Interviewer: The target is a DUF1963 domain-containing protein from Streptomyces, possibly just one domain of it: MRTVLGACDFASVGPRRHKDWAQDVTAVMARSVEDPRSWRGHDLWPAAARPGGAGPSYPFVPYEAGELRQYLYPLRPEPAAWRLISLLDAGFDATRIPDIEGRRYELLGEARCVLGRFGPHADFYTNFDDFFEEADSNPMRPQGSFECIGELDLDCGLVAVSDDEVGVFWSFAEL

The starting design is an antibody Fv: VH: EVQLVESGGGLMRPGGSLKLSCAASGFTLSKSDASWVRQTPEKRLEWVAYITVVWGDKYYADTEKGRFTISRDNAKNTLYLQLSSLKIEDTAMYYCVRSELNRRRVKYWGQGTSVTVSS VL: DIKMTQSPSSMYASLGERVTFTCKASQDINHRLSWFQQRPGKSPKTLIYRSTNLKDGVPSRFSGSGSGQDYSLTISSLEYEDMGVYFCLQSRKYHRTFGGGTKLELK

A model of the two together, with the target as the first chain:
Amino acid sequence: MRTVLGACDFASVGPRRHKDWAQDVTAVMARSVEDPRSWRGHDLWPAAARPGGAGPSYPFVPYEAGELRQYLYPLRPEPAAWRLISLLDAGFDATRIPDIEGRRYELLGEARCVLGRFGPHADFYTNFDDFFEEADSNPMRPQGSFECIGELDLDCGLVAVSDDEVGVFWSFAEL
Amino acid sequence: EVQLVESGGGLMRPGGSLKLSCAASGFTLSKSDASWVRQTPEKRLEWVAYITVVWGDKYYADTEKGRFTISRDNAKNTLYLQLSSLKIEDTAMYYCVRSELNRRRVKYWGQGTSVTVSS
Amino acid sequence: DIKMTQSPSSMYASLGERVTFTCKASQDINHRLSWFQQRPGKSPKTLIYRSTNLKDGVPSRFSGSGSGQDYSLTISSLEYEDMGVYFCLQSRKYHRTFGGGTKLELK
């Protein structure tokens, strides 16, 4: 049984060095910075695992910071926790996780621990465009569309932003 | 080469039913979001229906609620629009429109199929 | 739902002229705007996606700009093949809506 972090194909944190946090996010995606706390993270594509000719951001598209921002939508903390949990499902639907109701408390605890690194004033973003207002949305399985930012068929994830750090927690799928 | 070819249009009376098809080639339809869009005789474009790639959620314009059904047959690489309870104001050219999921998000339009509803 | 107001509804312009069409949304659509061209007798074709990005193969004389509620399409130097109707589309909400179109004709 995988943990919330174990479900991420890519999980990495980098330092905040710019007023525009998207510049720091692109640096993490490009693997050009290291975790300020020396956490190794999770990464299915070290250099040897990337396709020939692929750049250091693979499987992320190497967007400019301003372009990347256009694919990202803000989330409140509870939907952000569910965004991370949803990565356990191949279609990114938390309601399809085996025994989700029996595991609910455990998985929320794991997700909140991950998000807690970024402090009580962190901002969170996802590449999923939720069509509905928060009051009408189910964070376990919102209605909307994926704004894919990777080279593979489908991707989904979470960006966490604090004053000091940015985190990237992402998974990819072939359809 | 990406191609979308609509078919199944025709002349109908009010209250009739019709099923439109959109055959996709040069890409896998199940790997993209897909829509039906229509153009009225007045040349106005109206979004009609939308189906999502992963979860298959279906969305319809409010004016079409309950009368139209979008569906997808992945084995045939074909998108459908079932039109029911046709009205004169449903007279239009119906287009199949594909949206890429990846970074470009470009929309590709088919050639259209004509539906005329008249008494 | 989001109302898209396109202006002008029609215009005449001379070859080589710079022309600009506008599209105003009833609320912030955060660059979720596409521009399409429909030449006479043809289906629509995408020119611009995400408000400013030119589709491959579209001539560089076309450009898109804007943010929030206000967006524009500009043709820097009008050519004969640019005649037709131009539409905008917002895709911020699942009830997607088009502008009413701008018909461009030669003087």

How does it sit?

Designer: Every structure and binding outcome here is computed, not measured. Binder residues carry HC or LC for heavy or light chain, numbered sequentially along each; unlabelled residues are the target's.

In CDR-H2, HC Trp55 lies against Asp93, Phe128, Arg141, Pro142 and Phe146 and hydrogen-bonds to the Gly91 backbone, while HC Asp57 pairs with Arg141. The light chain meets Gln70, Tyr71 and Tyr73. HC Arg105 and LC Arg50 form salt bridges with Glu147, and aromatics from both chains gather around Phe131.

Interviewer: Could HC N102S/LC Y94H give the binder a tighter hold?

Designer: Yes, a tighter hold is predicted. In CDR-L3, LC His94 rests on Phe131 and Phe132 as the tyrosine did, so a smaller ring seems sufficient. In CDR-H3, HC Asn102 only grazed Cys148, and the serine finds no stable partner. HC Val54 gains contact with Leu175. Neither change can take sole credit, and both enter the baseline.

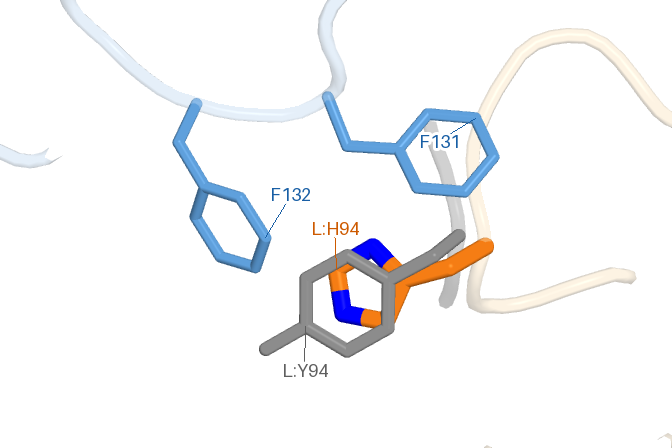
LC Y94H beside Phe131 and Phe132, with the old side chain gray, the new one orange and target residues blue. The close-ups each come from a single predicted structure, whose polar contacts are dashed; a bond that most other predictions lack is treated as absent in the text.

Interviewer: With HC E100R/LC K93S, is binding tightened or loosened?

Designer: Seemingly neither, in the prediction. HC position 100 has no lasting contact with either charge, and LC Ser93 brushes Phe131 as the lysine did. CDR-L1 gives up contacts with Gln70 while LC Arg32 gains a salt bridge to Asp129, perhaps an even trade. The baseline stays.

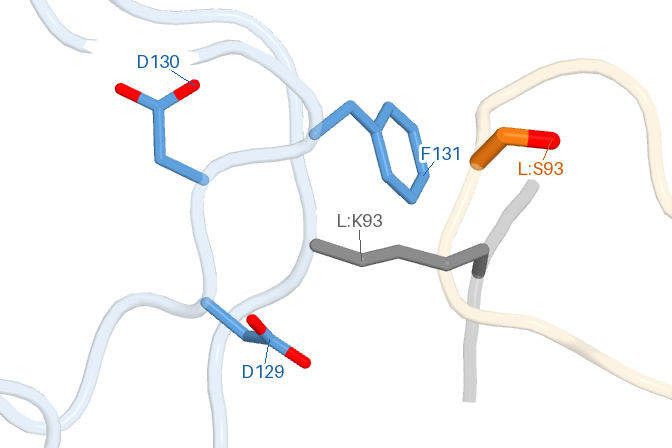
LC K93S near Asp129, Asp130 and Phe131.

Interviewer: Would the HC W55F/LC H31Y mutant bind weaker than the baseline, or stronger?

Designer: Weaker, the prediction says. HC Phe55 keeps most of the tryptophan's packing and gains a backbone hydrogen bond to Arg141, but loses Pro142 and, lacking a ring NH, the bond to Gly91. LC Tyr31 also loses the histidine's contact with Gln70. Either could be responsible.

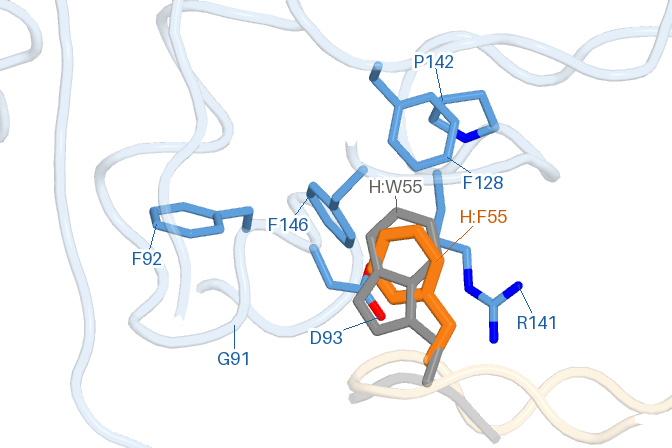
HC W55F among Gly91, Asp93, Phe128, Arg141, Pro142 and Phe146.

Interviewer: After LC N30D/R32D, does the binder attach better than before?

Designer: No, it is predicted to attach far less well. LC Asn30 and LC Arg32 both hydrogen-bonded to the Gln70 backbone, and the arginine also engaged Tyr73 and Glu147. Neither aspartate holds anything, and the pose shifts. Added negative charge near Glu147 is plausibly repelled.

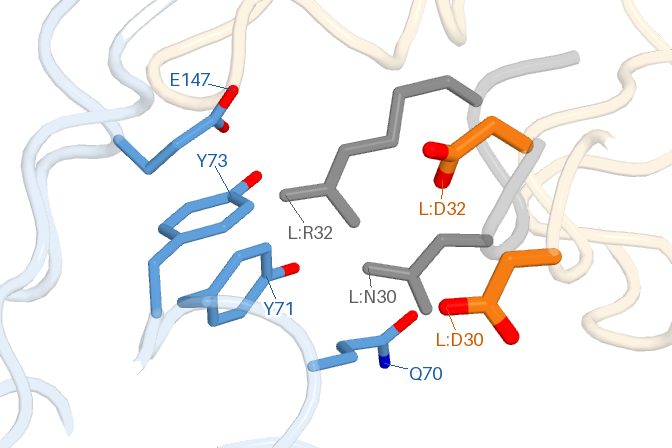
LC N30D/R32D near Gln70, Tyr73 and Glu147.

Interviewer: What happens to affinity when HC R103P/LC H31Y is introduced?

Designer: Predicted affinity rises. HC Arg103 lay against Val61 and Tyr63; the proline sits on Tyr71 instead. Next door, HC Ser102 now touches Cys148 and hydrogen-bonds to its backbone, so proline may hold CDR-H3 in a useful shape. This time LC Tyr31 keeps the Gln70 contact. Both changes join the baseline.

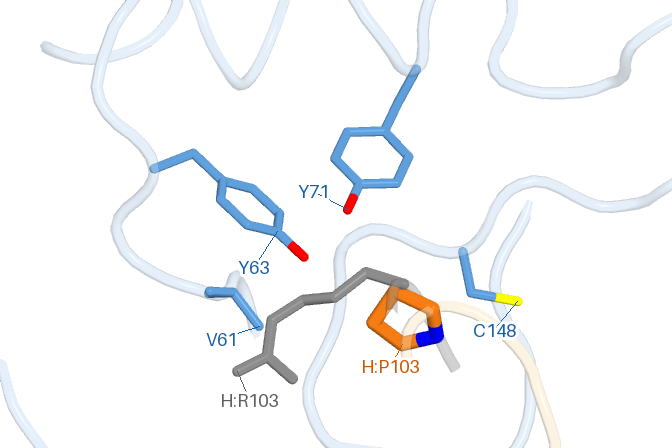
HC R103P with Val61, Tyr63, Tyr71 and Cys148.

Interviewer: Could HC Y50R/L101I tighten the hold?

Designer: No, a much looser hold is predicted. HC Leu101 nestled against Asp153 and Leu175, whereas isoleucine, branching nearer the backbone, only skims that area. HC Arg50 grazes Phe131 as the tyrosine did, but HC Tyr59 loses that ring. Poorer fit at either site could explain it.

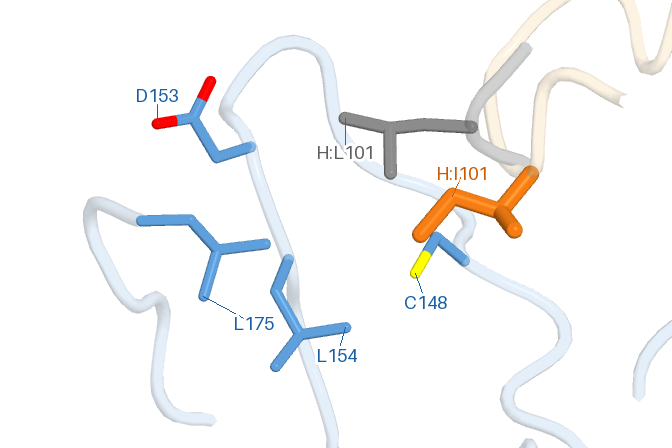
HC L101I with Cys148, Asp153, Leu154 and Leu175.

Interviewer: Does HC E100K/LC K93G tighten or loosen binding?

Designer: It loosens it greatly, by the look of the model. Direct contacts explain little, since neither position grips the target before or after. However, HC Leu101 leaves Asp153 and HC Ser102 leaves Cys148, suggesting a disturbed CDR-H3. Glycine might also make CDR-L3 too flexible.

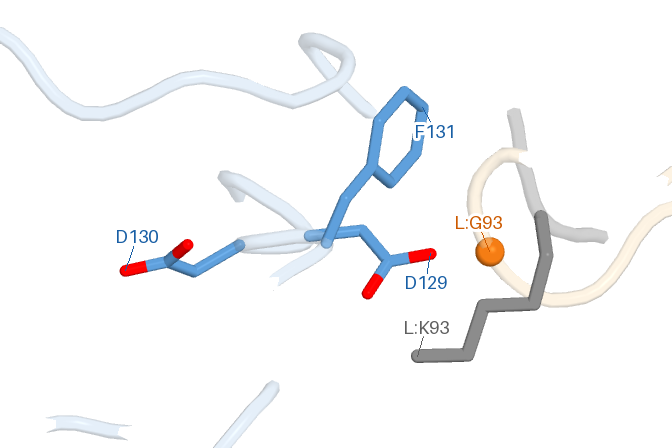
LC K93G near Asp129, Asp130 and Phe131.

Interviewer: Would the HC Y59L/L101F mutant bind weaker or stronger?

Designer: Weaker, most likely, going by the prediction. HC Leu59 keeps the tyrosine's contact with Phe131 and adds Phe132. HC Phe101 lies on Cys148 and Leu154, abandoning the leucine's partners Asp153 and Leu175. As with isoleucine, being hydrophobic may not suffice there, though the second change clouds that reading.

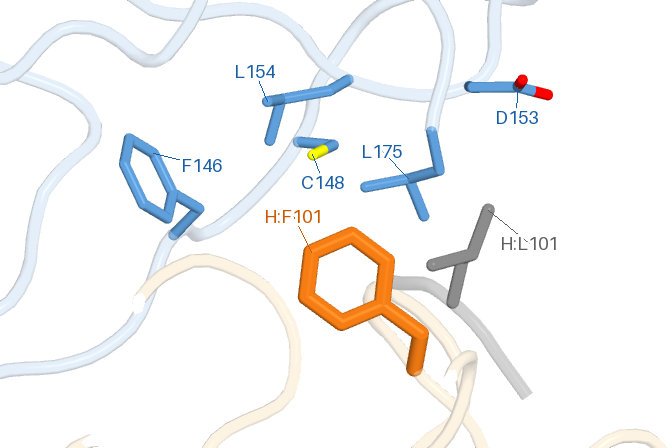
HC L101F with Cys148, Asp153, Leu154 and Leu175.

Interviewer: Does the binder attach better after HC Y50T/R105S?

Designer: No, far less well in the model. HC Arg105 hydrogen-bonded to Ser145 and the Phe146 backbone and paired with Glu147. Serine, short and uncharged, does none of this. HC Thr50 loses only a faint touch on Phe131, so the arginine looks the greater loss, though it isn't isolated.

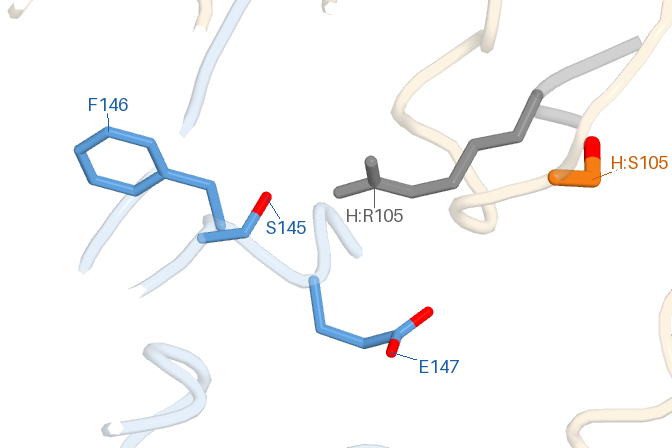
HC R105S beside Ser145, Phe146 and Glu147.

Interviewer: What does LC N30G/R50L do to affinity?

Designer: Computed affinity falls. In CDR-L2, LC Leu50 still leans on Tyr71 but cannot make the arginine's hydrogen bonds to Gln70 and Tyr71. LC Gly30 drops the bond to the Gln70 backbone, and the pose moves. This helical patch appears to need polar partners as well as packing.

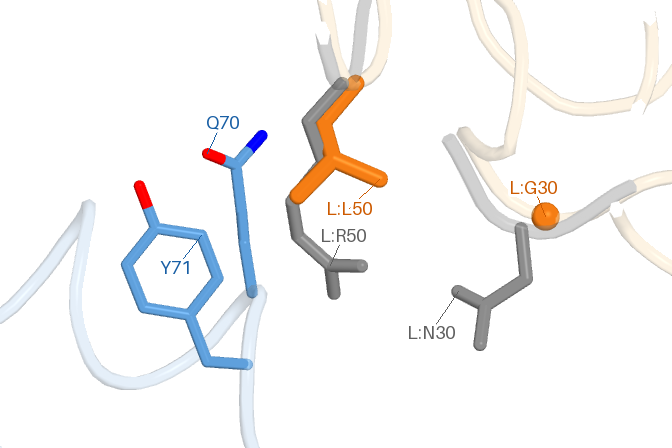
LC N30G/R50L near Gln70 and Tyr71, with the old binder laid onto the new pose.

Interviewer: Could HC Y59R/LC N30D give a tighter hold?

Designer: No, the modelled hold is far looser. HC Arg59 reaches Phe132 as well as Phe131, but LC His94 loses Phe132, as if displaced. LC Asp30 lacks the asparagine's amide NH and no longer bonds to the Gln70 backbone. HC Val54 also slips off Phe146.

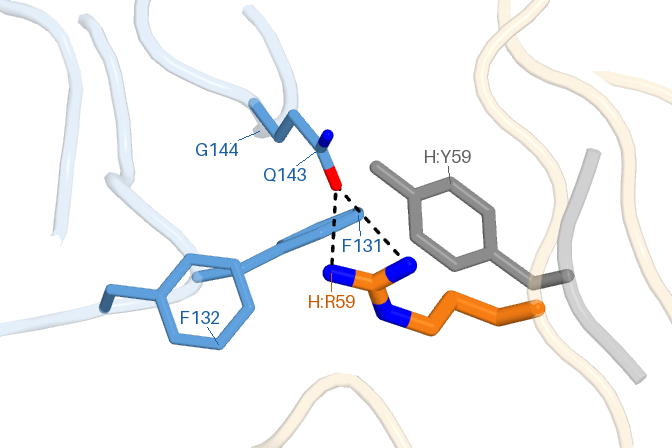
HC Y59R with Phe131, Phe132, Gln143 and Gly144.

Interviewer: With HC W55F/LC R32F, is binding tightened or loosened?

Designer: Sharply loosened, as predicted here. HC Phe55 again loses Gly91 and Pro142. LC Phe32 merely rests against Glu147, replacing the arginine's salt bridge and its hydrogen bonds to Gln70 and Tyr73. A nonpolar ring probably suits those polar neighbours poorly.

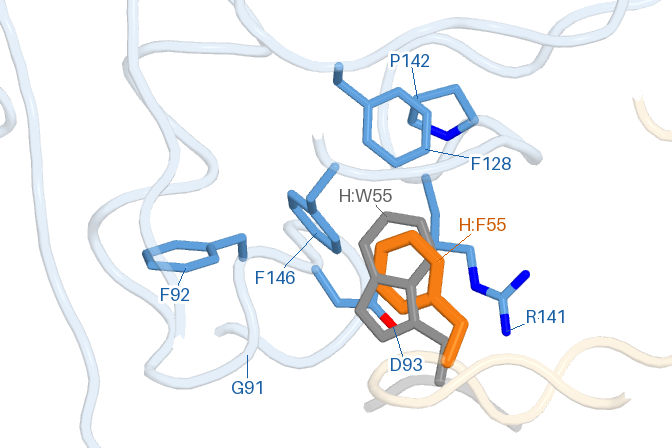
HC W55F among Gly91, Asp93, Phe128, Arg141, Pro142 and Phe146.

Interviewer: Would the HC S102V/LC N30D mutant be weaker than the baseline, or stronger?

Designer: Probably neither; the predictions are roughly equal. HC Val102 loses the serine's hold on Cys148, and LC Asp30 again loses Gln70. The pose shifts, with HC Lys31 pairing with Asp153 and HC Tyr59 bonding to Gln143, which may compensate. So LC N30D alone may not explain the earlier drops. The baseline stays.

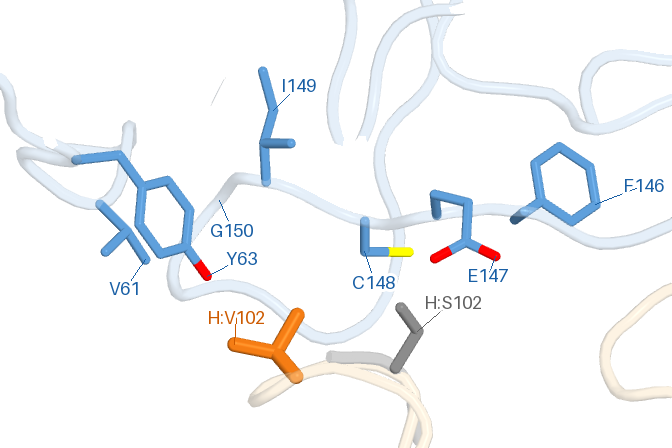
HC S102V with Val61, Cys148 and Gly150.

Interviewer: After HC A34G/LC H94K, does the binder attach better?

Designer: No, it is expected to attach much less well. LC Lys94 still touches Phe131 and Phe132, but a flexible, charged chain may suit them less than a ring. HC position 34, in CDR-H1, has no steady contact either way, so glycine could act through loop shape. HC Lys31 loses its bond to the Leu175 backbone, and HC Pro103 leaves Tyr71.

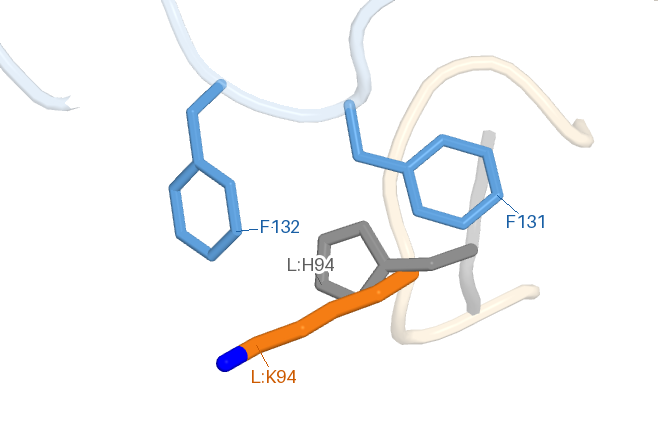
LC H94K beside Phe131 and Phe132.

Interviewer: What happens to affinity with LC N30T/R32K?

Designer: It falls in the prediction. LC Lys32 keeps the arginine's links to Tyr73 and Glu147 and adds a salt bridge to Asp129, yet both positions lose their hydrogen bonds to the Gln70 backbone. Extra charge pairing apparently doesn't make up for that.

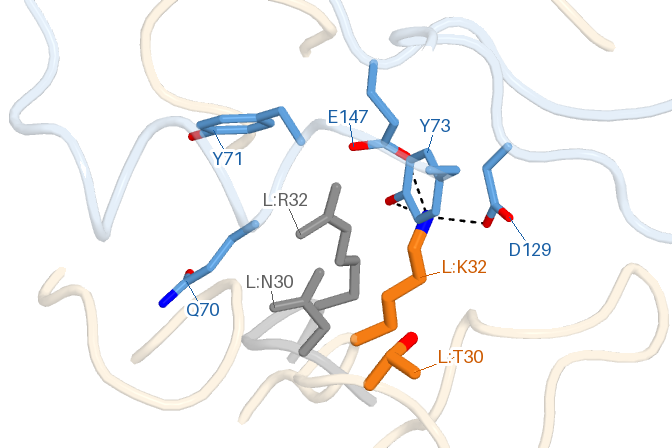
LC N30T/R32K with Gln70, Tyr73, Asp129 and Glu147.

Interviewer: Could HC P103K/LC Y31W tighten the hold?

Designer: No, the computed hold is looser. HC Lys103 gives up the proline's seat on Tyr71 and just grazes Tyr63, while HC Ser102 loses its bond to Cys148, consistent with proline shaping the loop. The bulkier LC Trp31 loses the tyrosine's contact with Gln70, and LC Asn30 lets go too.

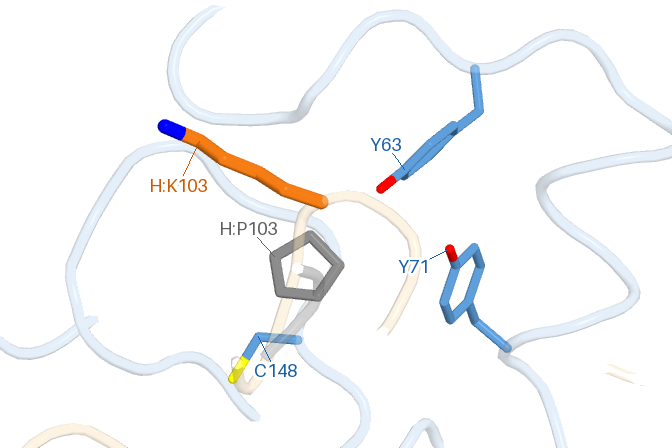
HC P103K with Tyr63, Tyr71 and Cys148.

Interviewer: With LC R32Q/K93S, is binding tightened or loosened?

Designer: Tightened, by the look of the prediction. LC Gln32 gives up the arginine's links to Gln70 and Glu147, but its neutral amide hydrogen-bonds to Tyr73 and Asp129. LC Ser93 only brushes Phe131, while LC Arg92 settles against Asp129 and HC Tyr59 bonds to Gln143. LC K93S was in an earlier mutant that made little difference, which hints at the glutamine without proving it. Both changes are kept.

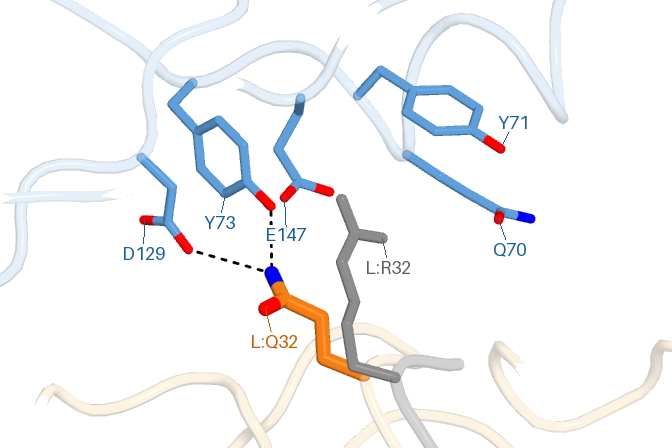
LC R32Q with Gln70, Tyr73, Asp129 and Glu147.

Interviewer: Which design is best overall?

Designer: That one, carrying HC N102S/R103P and LC H31Y/R32Q/K93S/Y94H. It is predicted to bind far better than the start, with a confidently modelled interface.

Its sequence is: VH: EVQLVESGGGLMRPGGSLKLSCAASGFTLSKSDASWVRQTPEKRLEWVAYITVVWGDKYYADTEKGRFTISRDNAKNTLYLQLSSLKIEDTAMYYCVRSELSPRRVKYWGQGTSVTVSS VL: DIKMTQSPSSMYASLGERVTFTCKASQDINYQLSWFQQRPGKSPKTLIYRSTNLKDGVPSRFSGSGSGQDYSLTISSLEYEDMGVYFCLQSRSHHRTFGGGTKLELK

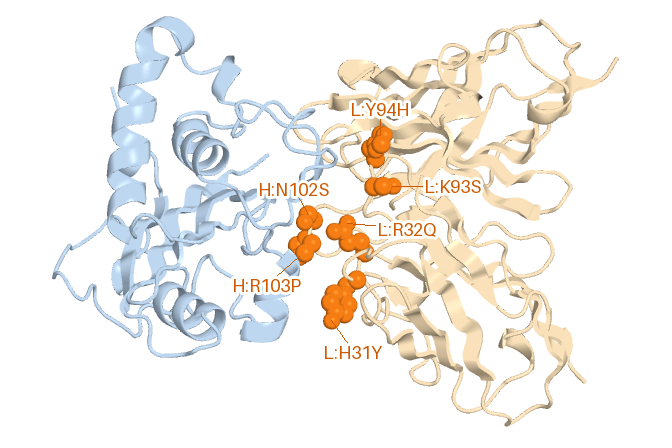
The final complex, with the target pale blue, the binder pale orange and side chains that differ from the start as orange spheres.

Interviewer: What does this target want from a binder?

Designer: Changes came in pairs, so single positions remain inferences. The predictions favor tryptophan at HC 55, packing around Phe128 and Phe146 while bonding to Gly91, with HC Asp57 facing Arg141. In CDR-H3 they favor leucine at 101 against Asp153 and Leu175, proline at 103 on Tyr71, and arginine at 105 for Glu147. Serine at HC 102 reaches the Cys148 backbone, though it seems replaceable.

Around Gln70, Tyr71 and Tyr73 they favor hydrogen-bond donors: LC Asn30, LC Arg50 and LC Gln32, which needs no positive charge. LC Tyr31 adds packing, and LC Arg92 pairs with Asp129. Against Phe131 and Phe132 they favor rings, HC Tyr59 and LC His94.

They disfavor shrinking HC Trp55 or HC Arg105, reshaping HC Leu101, putting acidic or nonpolar side chains at LC 32, and placing long cations against the phenylalanine pair. Every mutant with a new glycine also fares worse, so even positions that hardly meet the target deserve care.